Researcher: The target is a ferredoxin from Enterococcaceae: MKCEIIPDRCIACGLCQTIAPEIFDYTDDGLVLFVGEPEATHEFIPESQQDAVIQSAKRCPSHAILYQNS

The starting antibody Fv is: VH: EVKLVESGGGLVAPGGSLKLSCAASGFTFDFNVMSWVRQTPEKRLEWVAYILIKVDIKYYPDTVKGRFTISRDNAKNTLYLQMSSLKSEDTAIYYCIRRLIKNNYWGQGTTLTVSS VL: DVLMTQTPLSLPVSLGDQASISCRSSQTDPELAPYLQVEWYLQKPGQSPKLLIYRTSNRESGVPDRFSGSGSGTDFTLKISRVEAEDLGVYYCFQNVEIPLTFGGGTKLEIK

Co-folded model of the target and the binder:
């Protein structure tokens, strides 16, 4: 699974960090980032985290998180 | 020190228009989600508008959609709320808000009164 | 639209009492309700609201540890373990994950 984040669409709610804290964090400005890769806009998602990323994408109120099954 | 200073409130007749301003300082304005929230005389809090860091992405509740426009001028570190077709129900204190996950900061507010 | 219902509307206390404020969401869809989260604000007379709790249970910097937030699904609670005079005012919950974003109606914490 490949995940894309679009920080420009983020509303700074923090929900994705609540759902998938091992994948998502936020900048000092409250915008979504990938844990350990703050400059990345795309990441490969380990199998153990795929359900959490799917839920983060589905629940994001502004659709700032996208995923692709591979 | 973060500062948000609202201005432009006043007394307006029904059907009138008014533009609120919010001068921001003490942070990098360009990268923050900004918001307007109002407090009615009955002390209810109502979310009014969001503007994202991409200035063409804006959100409104149906109660103000089509009548209110949020905008920002990043060169002047200023947030705006243009209001038109004002109704008595729009009477409130209007707060400018810096939206973060934590450290959400509210200005002191500016008062709009819509009355004949 | 998600309605946030706060109870009680008024909560009279003596200083040093424990206080508990409830916020209930109208979102009952089992696909959506588990992902609701709230912020809690205190508004003192003549002041703007101040953030106390974010993401349901996290205290804002500088907020005393006598404040705690909890809850999930439709039911959220703010507790104050020992009320002090500086805690008096109106408390609001706010859901920030479903547009339009919505506040509870407020709970006034006041002296008996």
């Amino acid at each position: 699974m490949k995940c894309e984040i679009i920080p420009d669409r983020c509303i700074a709610c923090g929900l994705c960090q609540t759902i998938a804290p091992e994948i998502f964090d936020y900048t000092d400005d409250g915008l979504v980032l990938f844990v350990g890769e703050p400059e990345a806009t795309h990441e490969f998602i380990p199998e153990s985290q795929q359900d959490a990323v799917i839920q983060s994408a589905k629940r994001c109120p502004s659709h700032a998180i996208l995923y692709q099954n591979s | 020190e973060v500062k948000l200073v609202e201005s432009g409130g006043g007394l307006v007749a029904p059907g009138g228009s008014l533009k609120l301003s919010c001068a921001a300082s003490g942070f990098t304005f360009d990268f923050n989600v900004m918001s307007w929230v109002r407090q009615t005389p009955e002390k209810r809090l109502e979310w009014v508008a969001y503007i994202l860091i991409k200035v063409d992405i804006k959100y409104y509740p149906d109660t103000v959609k089509g009548r209110f426009t949020i905008s920002r001028d990043n060169a002047k570190n200023t947030l705006y709320l243009q209001m038109s077709s004002l109704k008595s129900e729009d009477t409130a204190i209007y707060y400018c808000i810096r939206r973060l996950i934590k450290n959400n900061y509210w200005g002191q507010g500016t008062t709009l009164t819509v009355s004949s | 639209d998600v309605l946030m219902t706060q109870t009680p509307l008024s909560l009279p206390v003596s200083l040093g009492d424990q206080a508990s404020i409830s916020c209930r969401s109208s979102q009952t869809d089992p696909e959506l309700a588990p992902y609701l989260q709230v912020e809690w604000y205190l508004q003192k007379p003549g002041q703007s609201p101040k953030l106390l709790i974010y993401r349901t249970s996290n205290r804002e910097s500088g907020v005393p540890d006598r404040f705690s937030g909890s809850g999930s699904g439709t039911d959220f609670t703010l507790k104050i373990s020992r009320v002090e005079a500086e805690d008096l005012g109106v408390y609001y919950c706010f859901q920030n994950v479903e547009i339009p974003l919505t506040f509870g109606g407020g709970t006034k914490l006041e002296i008996k």

How does it sit?

Modeller: Its structures and every effect on binding are computational predictions, not measurements. Numbering is sequential along each chain, and residues without a VH or VL label belong to the target. CDR-H1 and CDR-H2 cover D8, R9, I11, D29 and L31, while CDR-H3 reaches G14, Y26, D29 and G30. VL meets C13 and P61, plus helical residues including L15, T18, Q55 and R59.

Researcher: What happens with VH F31S and VH I101L?

Modeller: VH F31 rests against D29, and VH I101 against G14, Y26 and G30. The design is predicted to bind more weakly, so the parent sequence stays. Serine hydrogen-bonds to D29 and leucine adds A12 and C13, so extra contacts alone don't explain the outcome.

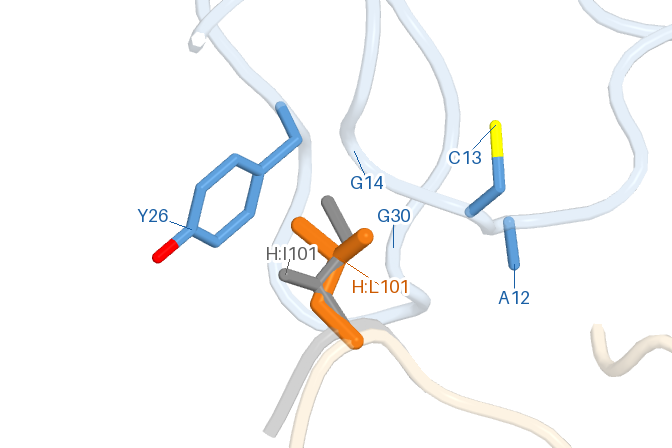
VH I101L beside A12, C13, G14, Y26 and G30, with the old side chain gray, the new one orange and target residues blue. The close-ups each come from a single predicted structure, whose polar contacts are dashed; a bond that most other predictions lack is treated as absent in the text.

Researcher: And VH Y59S with VL E31D?

Modeller: VH Y59 grazes I11 and S62, and VL E31 grazes R59. The predicted effect is negative. Serine makes no lasting contact, aspartate still brushes R59, and VL I99 loses P61. The tyrosine may support neighbouring loops.

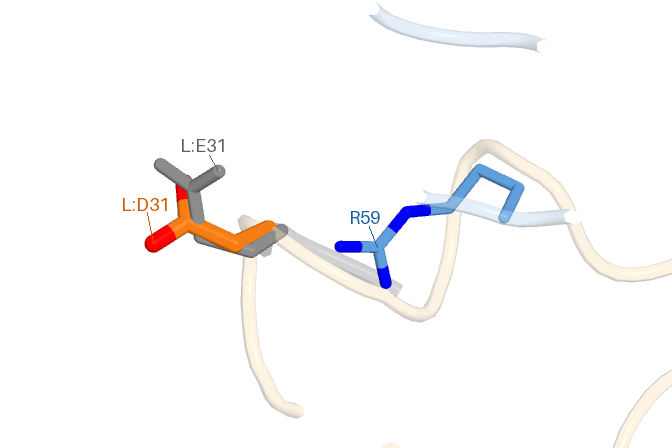
VL E31D near R59.

Researcher: What about VH Y50K with VH I101L?

Modeller: VH Y50 lies against I11, and VH I101 covers G14, Y26 and G30. This pair is expected to reduce affinity sharply. The complex cannot be placed reliably, though a charge beside hydrophobic I11 is a plausible cost.

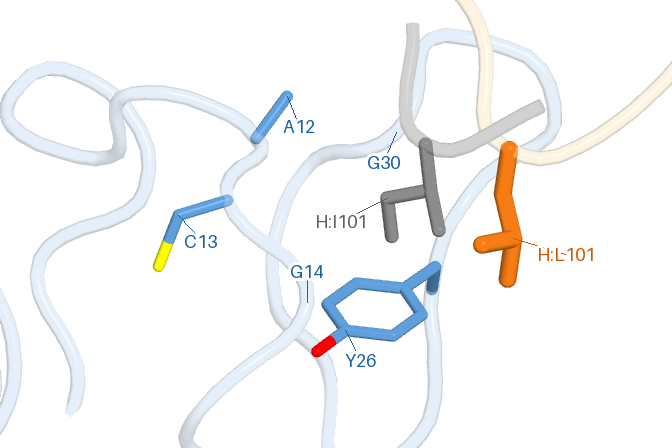
VH I101L with A12, C13, G14, Y26 and G30.

Researcher: How do VH F31L and VH N32Q fare?

Modeller: Both original residues touch D29, the asparagine only lightly. Predicted binding is essentially unchanged, and neither mutation is kept. Leucine holds the contact and glutamine adds a hydrogen bond to D29, suggesting that the aromatic ring is dispensable.

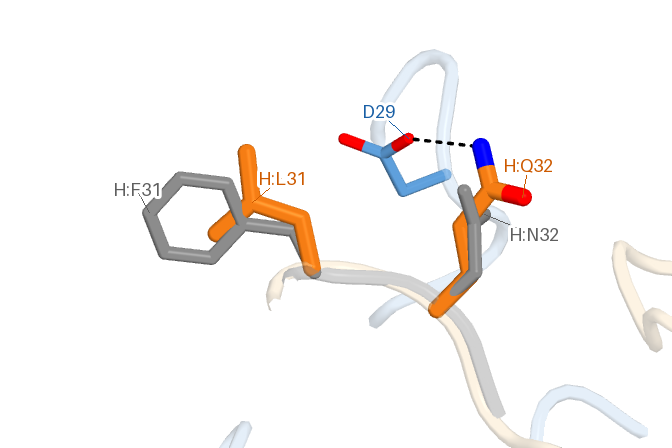
VH F31L and VH N32Q beside D29.

Researcher: What of VH I53W with VL Y35W?

Modeller: VH I53 contacts D8 and L31. VL Y35, in CDR-L1, lies against I19, Q55 and R59 and hydrogen-bonds to Q55. The design is predicted to bind far worse. Its position is uncertain, so crowding by either tryptophan is only a guess.

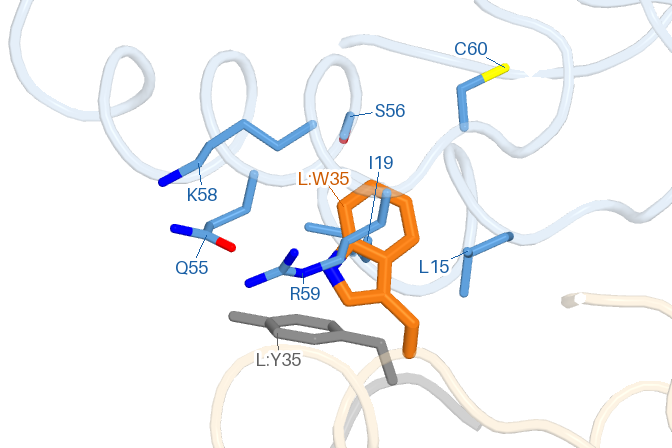
VL Y35W laid onto the earlier design's pose, near L15, I19, Q55 and R59.

Researcher: And VH Y59W with VL V97T?

Modeller: VH Y59 skims I11 and S62, while VL V97 in CDR-L3 touches L15. The predicted effect is strongly negative. Tryptophan finds no stable partner. Threonine keeps L15, but its hydroxyl may suit that greasy neighbour poorly.

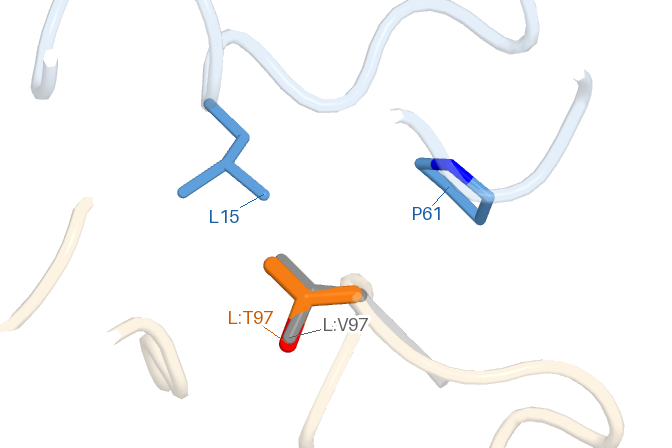
VL V97T with L15 and P61.

Researcher: What do VH L52I and VH Y59L do?

Modeller: VH L52 sits against R9 and I11, and VH Y59 is at the edge of I11 and S62. Together the mutations are expected to reduce affinity greatly. No dependable arrangement emerges. Both replacements are hydrophobic, so shape may matter here.

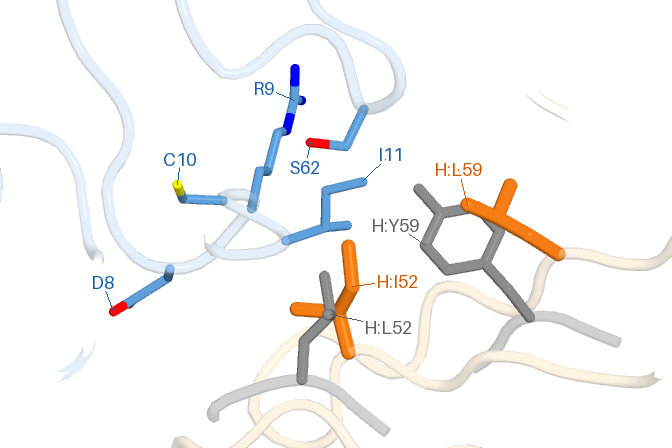
VH L52I and VH Y59L with D8, R9, C10, I11 and S62.

Researcher: How about VH L52T with VH R98T?

Modeller: VH L52 covers R9 and I11, while VH R98 in CDR-H3 just reaches D29. This design is predicted to bind much more weakly, without a trustworthy placement. Like isoleucine, threonine branches near the backbone, which may fit poorly at VH 52, but losing the arginine could also contribute.

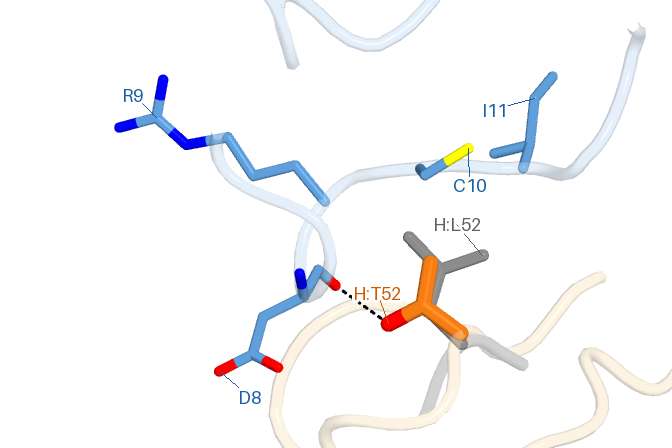
VH L52T with D8, R9, C10 and I11.

Researcher: What about VH I53R and VL L32F?

Modeller: VH I53 touches D8 and L31, and VL L32 touches R59. The pair is expected to enhance affinity, and both mutations enter the parent sequence. Arginine forms a salt bridge with D8 while retaining L31. Phenylalanine stays against R59, where a ring could favour the positive charge. Either may supply the gain.

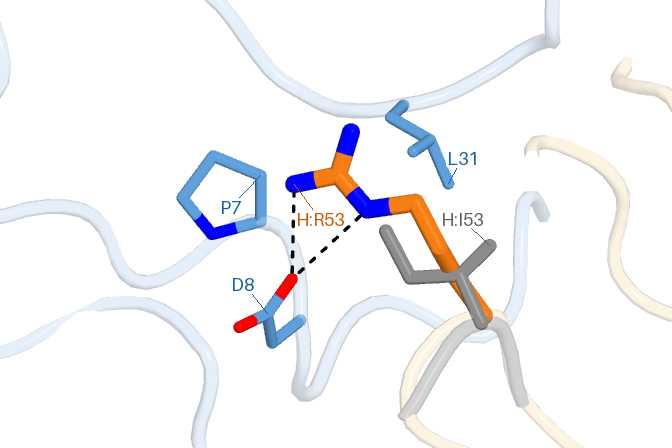
VH I53R with P7, D8 and L31.

Researcher: And VH N32F with VL Y35H?

Modeller: VH N32 brushes D29, and VL Y35 spans I19, Q55 and R59. The design is predicted to bind far worse than the new parent sequence. Its contacts are unreliable, but histidine may fill the tyrosine's site poorly, and phenylalanine offers acidic D29 no hydrogen bond.

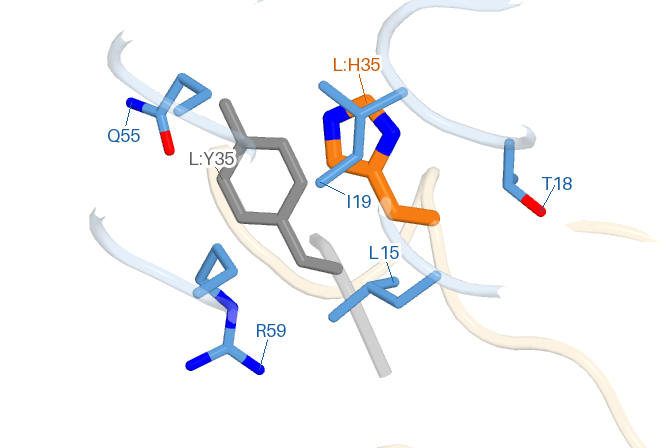
VL Y35H with L15, T18, I19, Q55 and R59.

Researcher: What happens with VH F31S and VL Q37H?

Modeller: VH F31 contacts D29. VL Q37 touches L15 and hydrogen-bonds to T18 and the C13 backbone. The predicted effect is about neutral, so the parent sequence stands. Serine keeps D29, and histidine preserves both hydrogen bonds while trading L15 for G14, which may explain the tolerance.

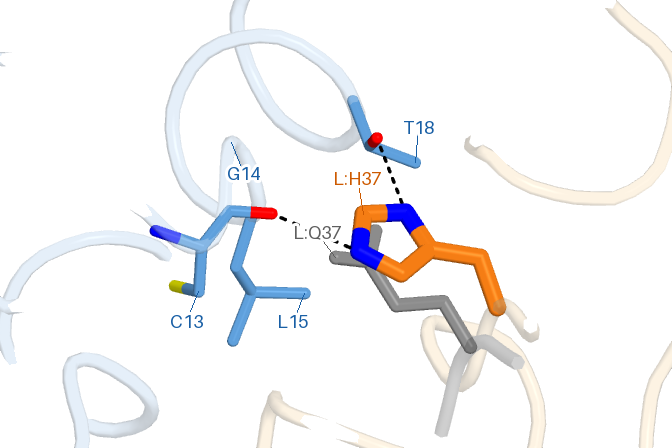
VL Q37H with C13, G14, L15 and T18.

Researcher: What about VH I101L with the reversion VL F32L?

Modeller: VH I101 covers G14, Y26 and G30, and VL F32 meets R59. The combination is expected to reduce affinity substantially. The leucines keep these partners and VH L101 adds A12, but VL Q37 loses its bond to T18. Giving up the ring, the isoleucine's shape or both may be costly.

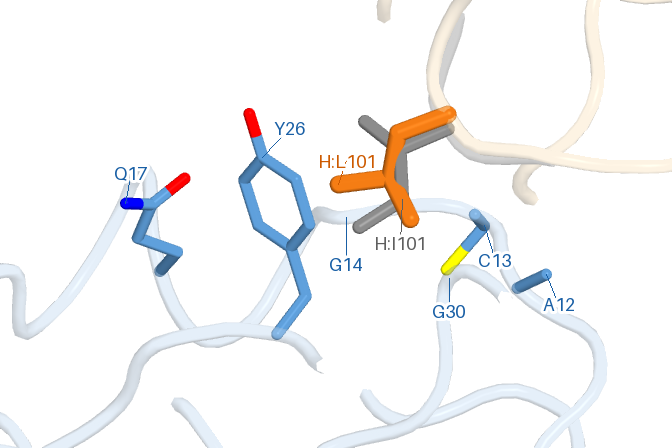
VH I101L with A12, C13, G14, Q17, Y26 and G30.

Researcher: And VL R55P with VL I99T?

Modeller: VL R55 in CDR-L2 touches G14 and hydrogen-bonds to Q17, while VL I99 rests on P61. The predicted effect is heavily negative. Neither replacement holds a target contact, probably because proline lacks arginine's reach and donors, and threonine offers less hydrophobic surface.

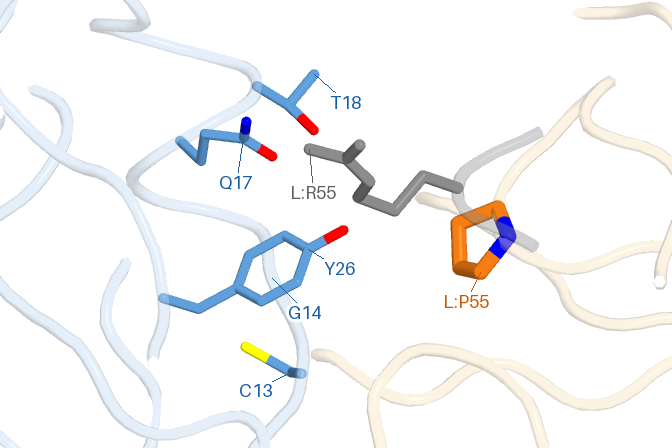
VL R55P with C13, G14, Q17, T18 and Y26.

Researcher: How do VH I101W and VL Y35W fare?

Modeller: VH I101 lies over G14, Y26 and G30, and VL Y35 over I19, Q55 and R59. The design is predicted to bind much more weakly. Both tryptophans keep those partners, yet VL Q37 loses its T18 bond and VL V97 loses C13. The added bulk may displace neighbours.

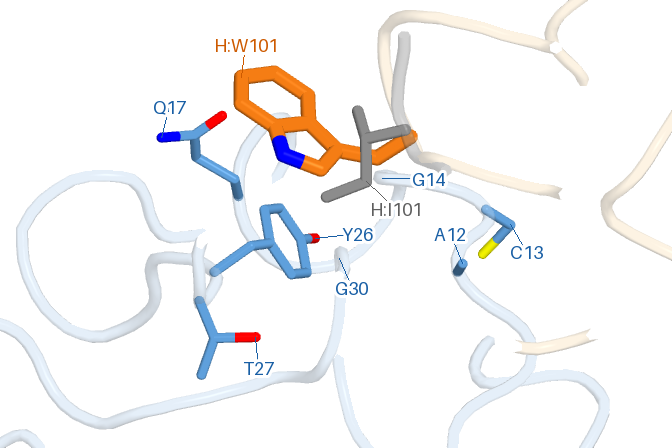
VH I101W with A12, C13, G14, Y26 and G30.

Researcher: What of VH F31S with VH L100G?

Modeller: Both original side chains press against D29. This design is predicted to bind more tightly and becomes the parent sequence. Serine only skims D29 and L31, glycine skims A12 and D29, and VL Q37 loses L15 and its T18 bond. The contacts don't explain the gain. Removing hydrophobic bulk beside an acid might help, as might a more flexible CDR-H3.

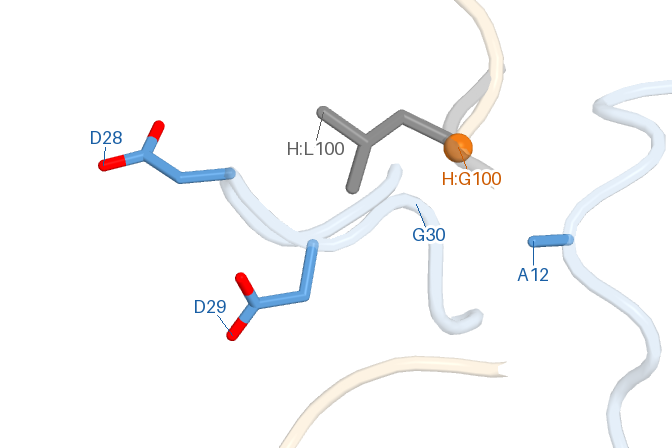
VH L100G with A12, D28, D29 and G30.

Researcher: And VH V33P with VH K54D?

Modeller: VH V33 touches I11, and VH K54 touches D8. The design is predicted to bind better, and both mutations are kept. Proline contacts I11, A12 and L31. Aspartate makes a backbone-to-backbone hydrogen bond with D8, and VH Y50 gains a bond to the I11 backbone. Since an acid beside D8 offers no charge attraction, better loop seating is the likelier reason, though the two mutations' effects cannot be separated.

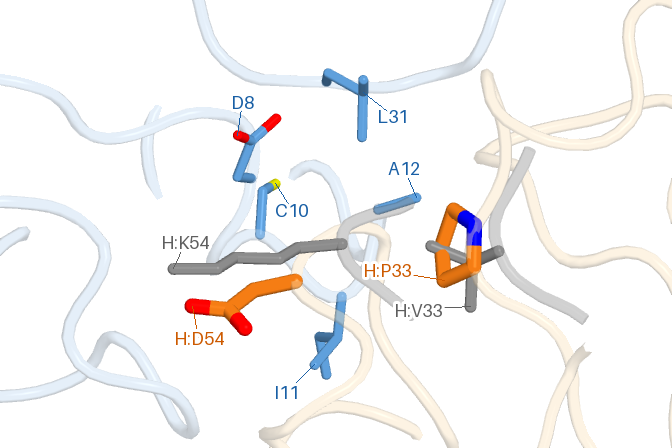
VH V33P and VH K54D with D8, C10, I11, A12 and L31.

Researcher: Which design is best overall?

Modeller: That one, which is expected to bind far more tightly than the start and has a confidently modelled interface. It carries VH F31S, V33P, I53R, K54D and L100G, plus VL L32F: VH: EVKLVESGGGLVAPGGSLKLSCAASGFTFDSNPMSWVRQTPEKRLEWVAYILRDVDIKYYPDTVKGRFTISRDNAKNTLYLQMSSLKSEDTAIYYCIRRGIKNNYWGQGTTLTVSS VL: DVLMTQTPLSLPVSLGDQASISCRSSQTDPEFAPYLQVEWYLQKPGQSPKLLIYRTSNRESGVPDRFSGSGSGTDFTLKISRVEAEDLGVYYCFQNVEIPLTFGGGTKLEIK

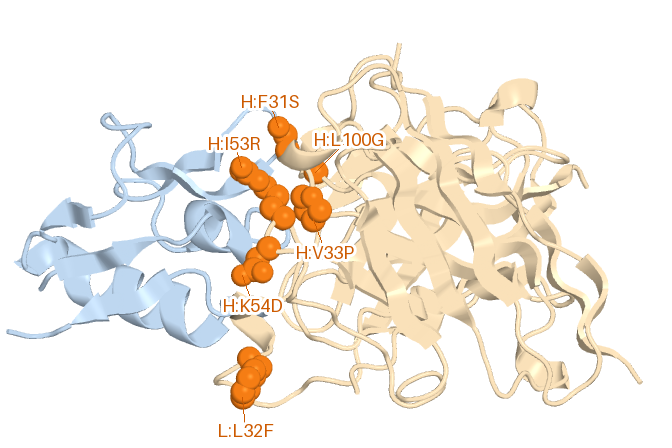
The whole final complex, target pale blue and binder pale orange, with side chains that differ from the start as orange spheres.

Researcher: So what does this target want from a binder?

Modeller: The predictions favour hydrophobic cover around I11 from VH P33, Y50 and L52, with VH R53 pairing with D8 and the VH D54 backbone bonding to it. They favour isoleucine at VH 101 over G14, Y26 and G30, and small residues at VH 31 and 100 near D29.

In VL, they favour aromatic F32 and Y35 against R59, a hydrogen-bond donor at 37 for the C13 backbone, R55 reaching Q17 and Y26, and nonpolar V97 and I99 against L15 and P61.

Mutations always come in pairs here, so individual preferences are inferences. With that caveat, the predictions argue against introducing tryptophan at the sites tried, putting lysine at VH 50, or replacing VH L52, Y59 or I101 or VL Y35, even with similar side chains.